Designing a nanobody against a DUF4926 domain protein

The DUF4926 domain-containing protein from Eubacteriales presents a chemically mixed site, with aromatic and aliphatic side chains lying among many acidic ones. A binder has to cover the greasy parts without leaving carboxylates or backbone groups cut off from water and short of hydrogen-bond partners. The structures and binding effects described here are all computed by a structure prediction model, not measured.

Target sequence: MYYKQVMLYAVRTPCGEDVIEGEFVGVRTKSGNEYYGILYDVGSEELKVVVVTDSDKEVSIKYSDIESLSPESKDF

Starting nanobody sequence: QVQLQESGGGLVQAGGSLRLSCAASGSDSLVIYDGWYRQAPGKLRELVAAILVGDKTLYADSVKGRFTISRDNAKNTVYLQMNSLKAEDTAVYYCNAIKRDSYTATIYWGQGTQVTVSS

Structure prediction before any mutation:
């Protein structure tokens, strides 16, 4: 059996866009940071991104600190 | 528990090829993401290639056209085919994967395999 049900979480942006775990995203924070990486672990108050470059490979970002979140289609 | 083990690294002449493998053990459940990062001495660890949700692939500009990521689901193994290798590709290569369970997604990292490209 090669078909398997999987469960992926999404975050809904204020503009009504749904962004799914496993997408390549850009996140700008109200504190002035920008992160580019893979969205994972969408939680109730925060989400995590594994960053494409940085000494800190994984960041948690509270929804209250997000200025913008969008899927990225560009290479890096 | 899930373990990732890289293999296939080594010493290779510039212009040569290597194929890295990342075998997952401990669980067949996958995985919303599979990827390869690399870290050269004195540099940040950077993403090289990934298989994203929907089987989309993502490559760093520095490797696009030379490297190919792929997955064999039957073997639970992810590959990185590296062609036209350059000195600047010298690094420790790490695979990673992200696995979703009910309430959390967890990232797993391999221990790394050295790739050295000589002129």
């Amino acid at each position: 059996m090669y078909y398997k049900q999987v469960m992926l979480y999404a975050v809904r942006t204020p503009c009504g866009e749904d962004v799914i775990e496993g997408e390549f995203v850009g996140v700008r924070t109200k504190s002035g940071n920008e992160y580019y990486g893979i969205l994972y672990d969408v939680g109730s108050e925060e989400l995590k991104v594994v960053v494409v470059t940085d000494s800190d490979k994984e960041v948690s970002i509270k929804y209250s600190d997000i200025e913008s979140l969008s899927p990225e289609s560009k290479d890096f | 528990q899930v373990q990732l083990q890289e293999s296939g690294g080594g010493l290779v002449q510039a212009g040569g090829s290597l194929r890295l493998s990342c075998a997952a053990s401990g669980s067949d459940s996958l995985v919303i993401y599979d990827g390869w990062y690399r870290q050269a001495p004195g540099k940040l660890r950077e993403l090289v290639a990934a298989i994203l949700v929907g089987d989309k692939t993502l490559y760093a500009d520095s490797v696009k056209g030379r490297f190919t990521i792929s997955r064999d689901n039957a073997k639970n193994t992810v590959y990185l085919q590296m062609n036209s290798l350059k000195a600047e590709d010298t690094a420790v290569y790490y695979c990673n994967a992200i696995k979703r369970d009910s309430y959390t997604a967890t990232i797993y990292w391999g221990q790394g395999t050295q790739v050295t490209v000589s002129s």

Numbering runs sequentially along each chain, with no antibody scheme. The starting nanobody meets the target with its framework as well as its three variable loops, CDR1, CDR2 and CDR3. Each mutant is made from, and compared with, the parent sequence, meaning the best design so far.

Mutant 1. S102D, in CDR3, is predicted to be tolerated, with no clear change. The binder's Ser102 hydrogen-bonds to target Tyr9 through its backbone, and Asp102 does the same, which probably explains why the side chain matters little. The parent sequence stays as it is.

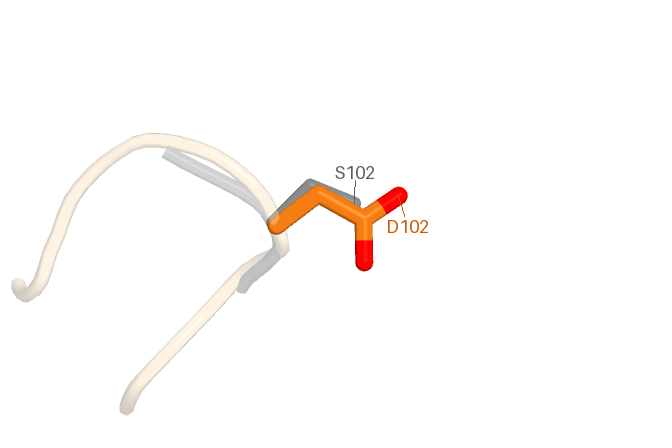
S102D, with the old side chain gray and the new one orange; target residues, blue in these close-ups, are too distant to appear here. Throughout, dashed lines are the polar contacts of just the one model drawn; only those that persist from model to model count as bonds in the text.

Mutant 2. R100H, also in CDR3, is predicted to be damaging. The binder's Arg100 rests against target Tyr9 and forms salt bridges with target Glu21 and Asp41, whereas His100 manages only a hydrogen bond to Glu21. Shorter and mostly uncharged, histidine seems a poor match for this acidic patch, and arginine is retained.

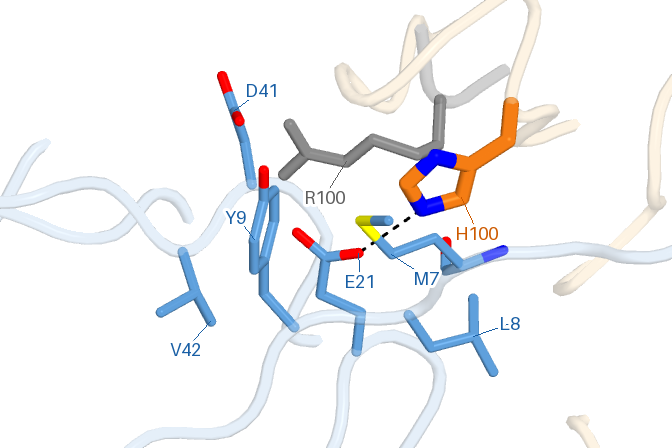
R100H beside target Tyr9, Glu21 and Asp41.

Mutant 3. The CDR2 mutation L58K is predicted to be advantageous. Like the leucine, Lys58 lies against target Phe24 and Phe76, but it also hydrogen-bonds to the backbone of target Ser73. Lysine plausibly does two jobs, covering the rings with its hydrocarbon stem while its amine reaches a polar partner. L58K joins the parent sequence.

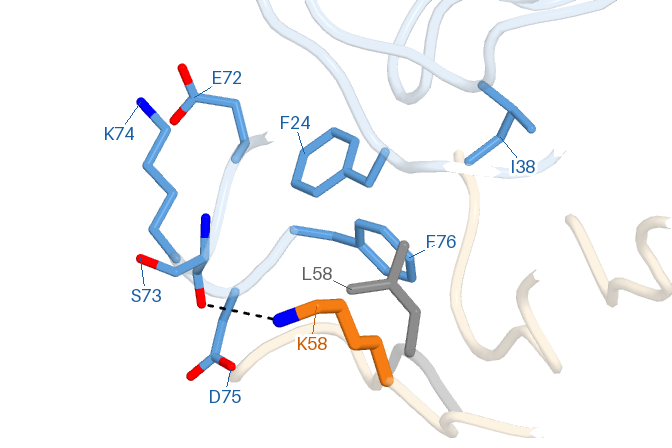
L58K with target Phe24, Ser73, Lys74 and Phe76.

Mutant 4. For T57I, next door in CDR2, the predicted effect is advantageous. Neither threonine nor isoleucine touches the target consistently, so direct contacts do not explain the gain. Elsewhere, binder Ile32 and Leu47 pick up target Gly22 and Ile38 respectively, and binder Arg45 gains a hydrogen bond to target Ser55, perhaps through a subtle change in how the nanobody sits. The mutation is carried forward.

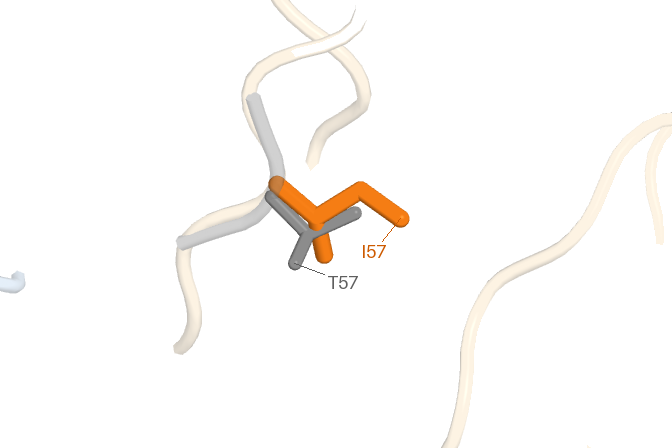
T57I, with no target residue near enough to draw.

Mutant 5. Y103M, in CDR3, is predicted to be tolerated but brings no gain. The binder's Tyr103 only grazes target Asp41, and methionine finds no lasting partner. The ring apparently contributes little to the interface, and the parent sequence is unchanged.

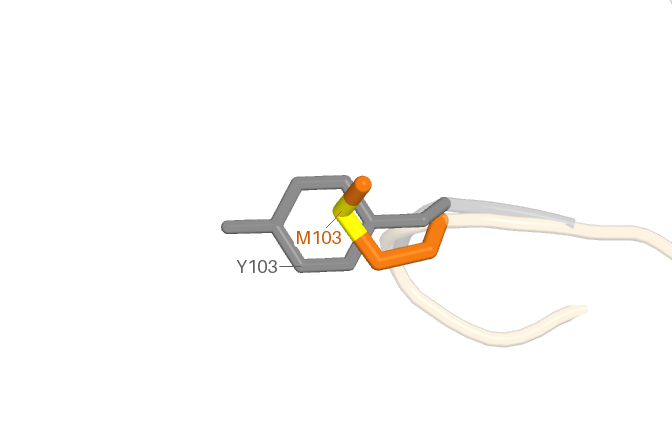
Y103M, with no target residue in drawing range.

Mutant 6. A105Y, further along CDR3, is predicted to be severely damaging. The binder's Ala105 nestles against target Tyr40 and Asp41, with a backbone hydrogen bond to Asp41. Tyrosine still touches both and adds a hydrogen bond to target Glu21, but the backbone bond disappears, as do the contacts of binder Tyr37 with target Val51 and Val52. The large ring may be levering the surfaces out of alignment. Alanine stays.

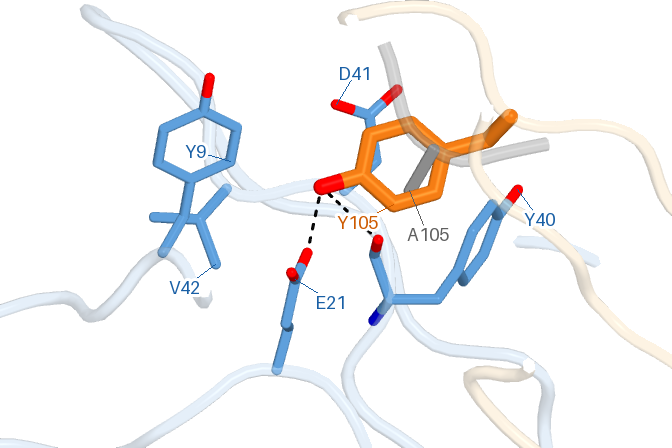
A105Y among target Glu21, Tyr40 and Asp41.

Mutant 7. In CDR1, I32A is predicted to be damaging. The binder's Ile32 sits against target Glu21 and Gly22, while alanine only brushes these and target Leu8. A methyl group is probably too small to fill the space, and the mutation is dropped.

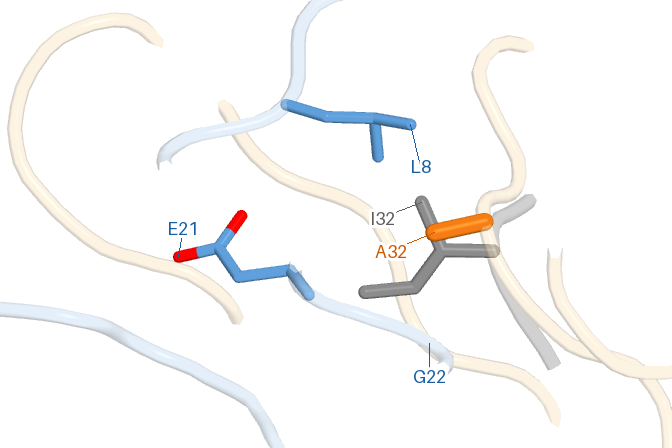
I32A facing target Leu8, Glu21 and Gly22.

Mutant 8. The prediction for R100L is that it is damaging. Leucine touches target Leu8 but gives up the arginine's contact with target Tyr9 and its salt bridge to target Glu21. Taken with the histidine result, this suggests that the position needs both reach and positive charge. The parent sequence keeps Arg100.

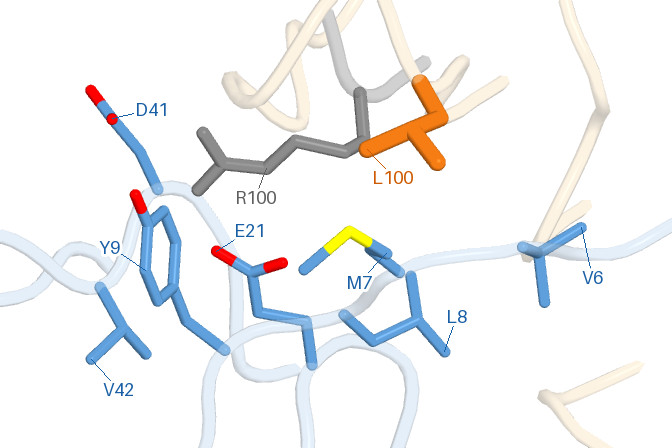
R100L with target Leu8, Tyr9, Glu21 and Asp41.

Mutant 9. A105I is predicted to be strongly damaging. Isoleucine contacts target Glu21, Tyr40 and Asp41 yet, like tyrosine, loses the backbone hydrogen bond to Asp41. In the framework, binder Arg45 also loses its hydrogen bonds to target Ser55. With an aromatic and an aliphatic replacement faring alike, size is the likely problem, and alanine remains.

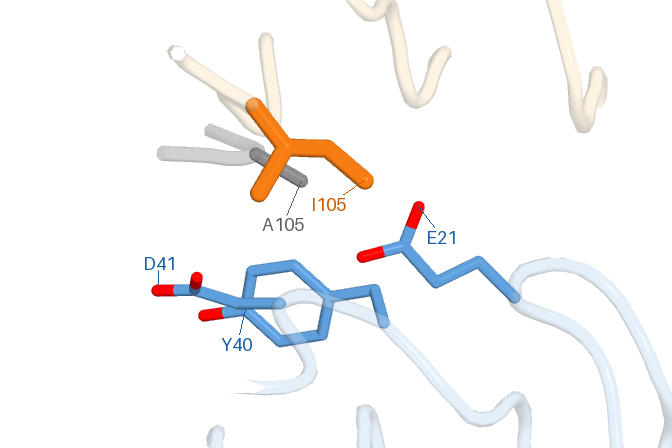
A105I next to target Glu21, Tyr40 and Asp41.

Mutant 10. V53L, in CDR2, is predicted to be very damaging. The binder's Val53 fits along the target from Ile20 to Glu23 and makes a backbone-to-backbone hydrogen bond with target Gly22. Leucine loses all of this and touches target Leu8 instead. Valine is compact and branches close to the main chain, which may suit the pairing in a way that the longer leucine cannot. Valine is kept.

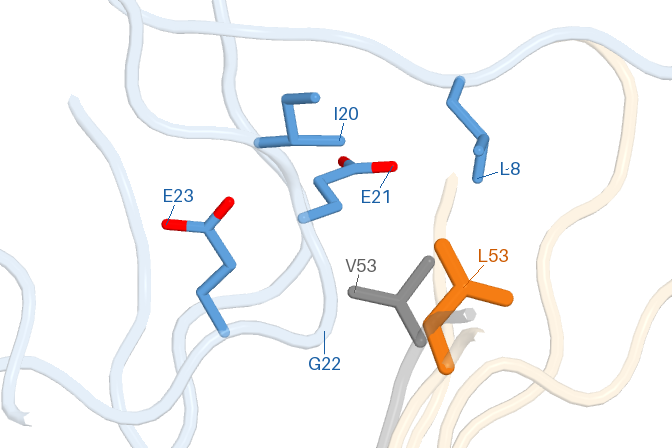
V53L with target Leu8 and the stretch from Ile20 to Glu23.

Mutant 11. K58W is predicted to be tolerated, about level with the parent sequence. Tryptophan preserves the contacts with target Phe24 and Phe76, and trades lysine's hydrogen bonds to the backbone of target Ser73 and Lys74 for packing against Lys74. Positive charge therefore looks dispensable here, and what both residues may offer over leucine is the reach to this target loop. The binder keeps Lys58.

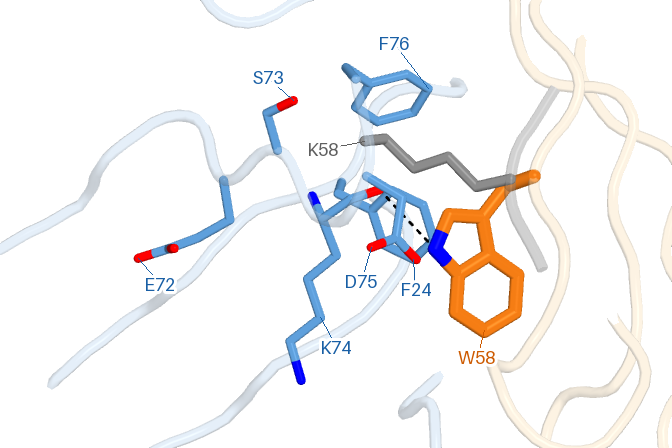
K58W alongside target Phe24, Ser73, Lys74 and Phe76.

Mutant 12. S102D, now in the T57I/L58K background, is again predicted to be tolerated without benefit. The backbone hydrogen bond to target Tyr9 persists, consistent with a contact that either side chain can support. Serine stays in the parent sequence.

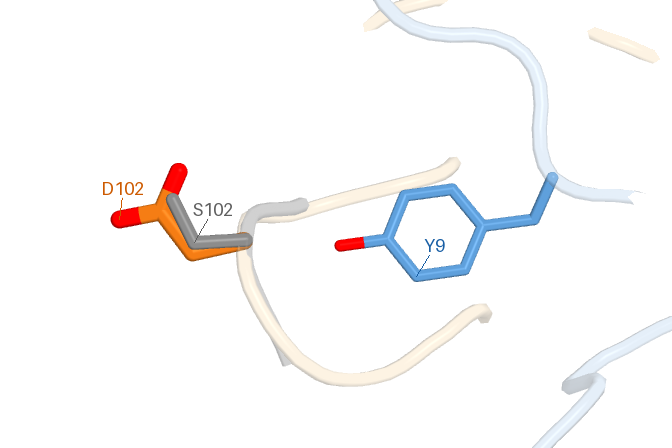
S102D near target Tyr9.

Mutant 13. G54S, in CDR2, is predicted to be advantageous. The glycine has no stable target contact, whereas Ser54 hydrogen-bonds to target Glu23 through both its backbone and its side chain. Nearby, binder Leu52 also comes to rest against Glu23. A small hydroxyl group and a backbone amide can cradle a carboxylate together, a likely source of the gain. G54S enters the parent sequence.

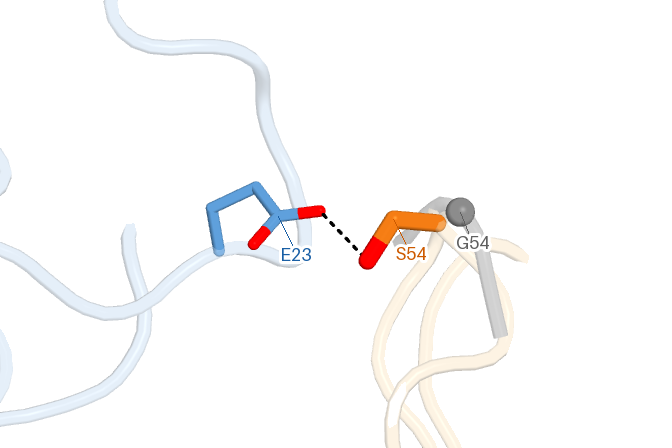
G54S beside target Glu23.

Mutant 14. K56T, in the same loop, is predicted to be tolerated and essentially neutral. Neither residue engages the target steadily, which may be why removing a positive charge costs nothing evident, even against an acidic protein. The mutation is not adopted.

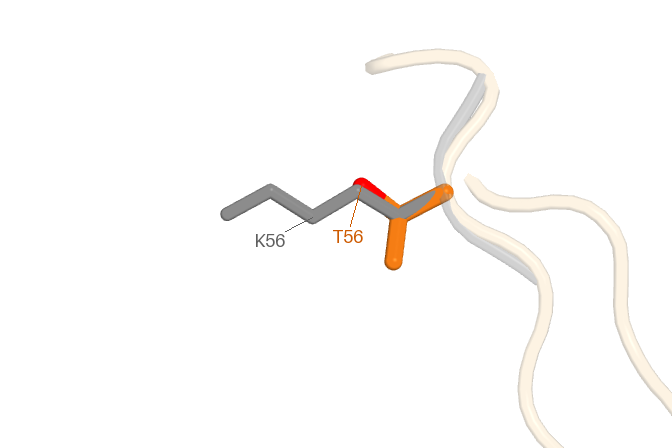
K56T, with the target too far away to be drawn.

Mutant 15. Back in CDR3, T104S is predicted to be tolerated, making little difference. Threonine and serine both just skim target Asp41, so the deleted methyl group seems to do little at the interface. The parent sequence retains threonine.

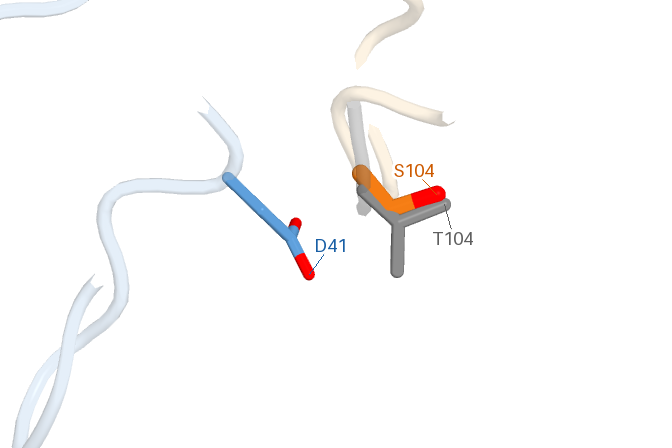
T104S near target Asp41.

Mutant 16. The CDR1 mutation D34E is predicted to be tolerated, with no appreciable shift. It lengthens the side chain while preserving its charge, and neither version holds a contact with the target. Aspartate remains.

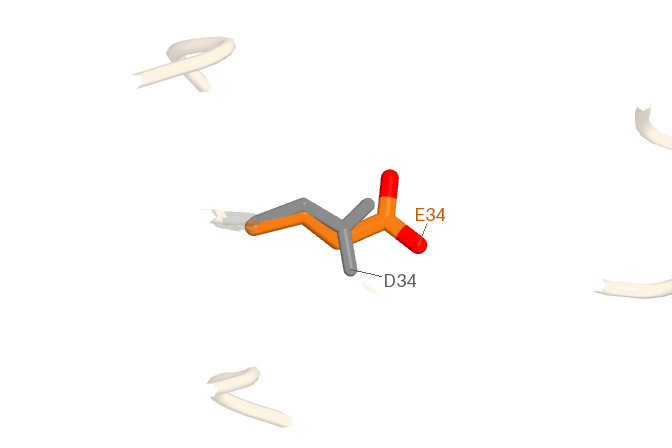
D34E, with no target residue close enough to show.

Mutant 17. S54T is predicted to be severely damaging. Threonine still has a hydroxyl, but it makes only glancing contact with target Glu23. The serine's hydrogen bonds are gone, and binder Leu52 loses its hold on Glu23 as well. The extra methyl group presumably prevents the close geometry that those bonds need, and Ser54 stays.

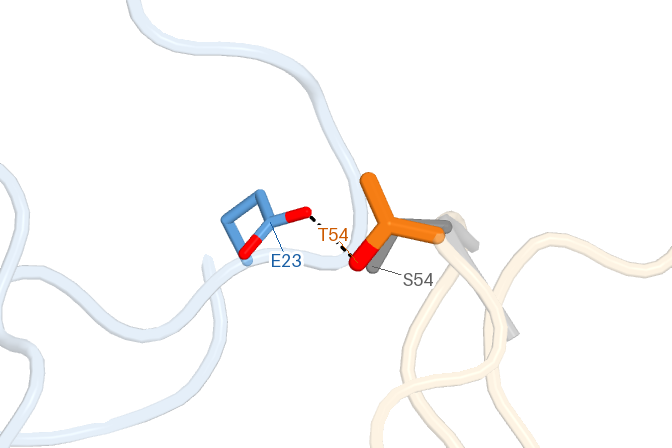
S54T with target Glu23.

Mutant 18. I107T, near the end of CDR3, is predicted to be damaging. The binder's Ile107 lies against target Tyr40 and Val50, while threonine keeps Tyr40 but exchanges Val50 for target Glu58. Binder Tyr37 also loses its contacts with target Val51, Val52 and Ser55. A smaller, polar residue probably covers this hydrophobic patch less well, and isoleucine is retained.

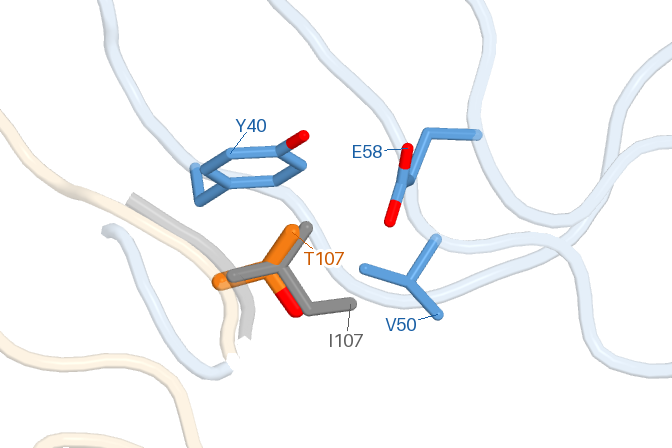
I107T among target Tyr40, Val50 and Glu58.

The best design overall is G54S/T57I/L58K. It is predicted to bind far better than the starting nanobody, and its interface is modelled with confidence.

Final sequence: QVQLQESGGGLVQAGGSLRLSCAASGSDSLVIYDGWYRQAPGKLRELVAAILVSDKIKYADSVKGRFTISRDNAKNTVYLQMNSLKAEDTAVYYCNAIKRDSYTATIYWGQGTQVTVSS

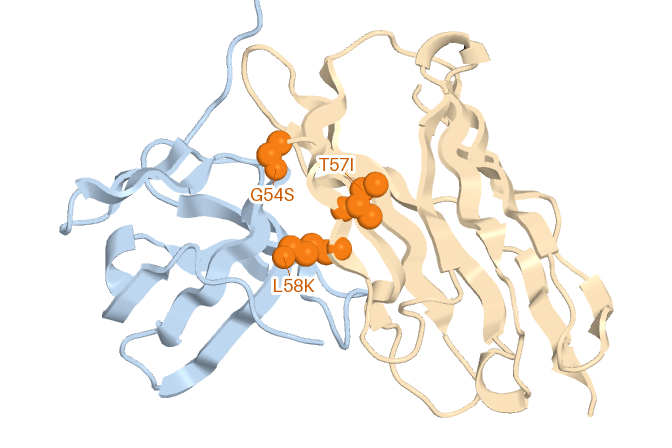
The final complex, with the target pale blue, the binder pale orange and the G54S/T57I/L58K side chains as orange spheres.

What does this target want from a binder? The predictions favor close backbone contact, supported by side chains of fitting size. In the binder, Val53 pairs with target Gly22, Ser54 bonds to target Glu23, and Ala105 bonds to target Asp41. The binder's framework adds hydrogen bonds from Tyr37 and Leu47 to the backbone of target Val51 and Val52, although no mutant tests those positions.

Around these anchors, the predictions favor a long, positive side chain at binder position 100 to meet target Glu21, and hydrophobic bulk at positions 32 and 107, the latter covering target Tyr40 and Val50. Binder position 58 suits lysine or tryptophan, which cover target Phe24 and Phe76 and reach the adjoining loop. Isoleucine is preferred to threonine at 57 for reasons the contacts leave open, while binder positions 34, 56, 102, 103 and 104 accept the substitutions tried.

The changes to avoid in the binder are replacing Arg100 with a shorter, neutral residue, trimming Ile32 or Ile107 and, above all, enlarging Val53, Ser54 or Ala105. At Val53 and Ser54, a single extra carbon is enough to cause a large loss in predicted binding.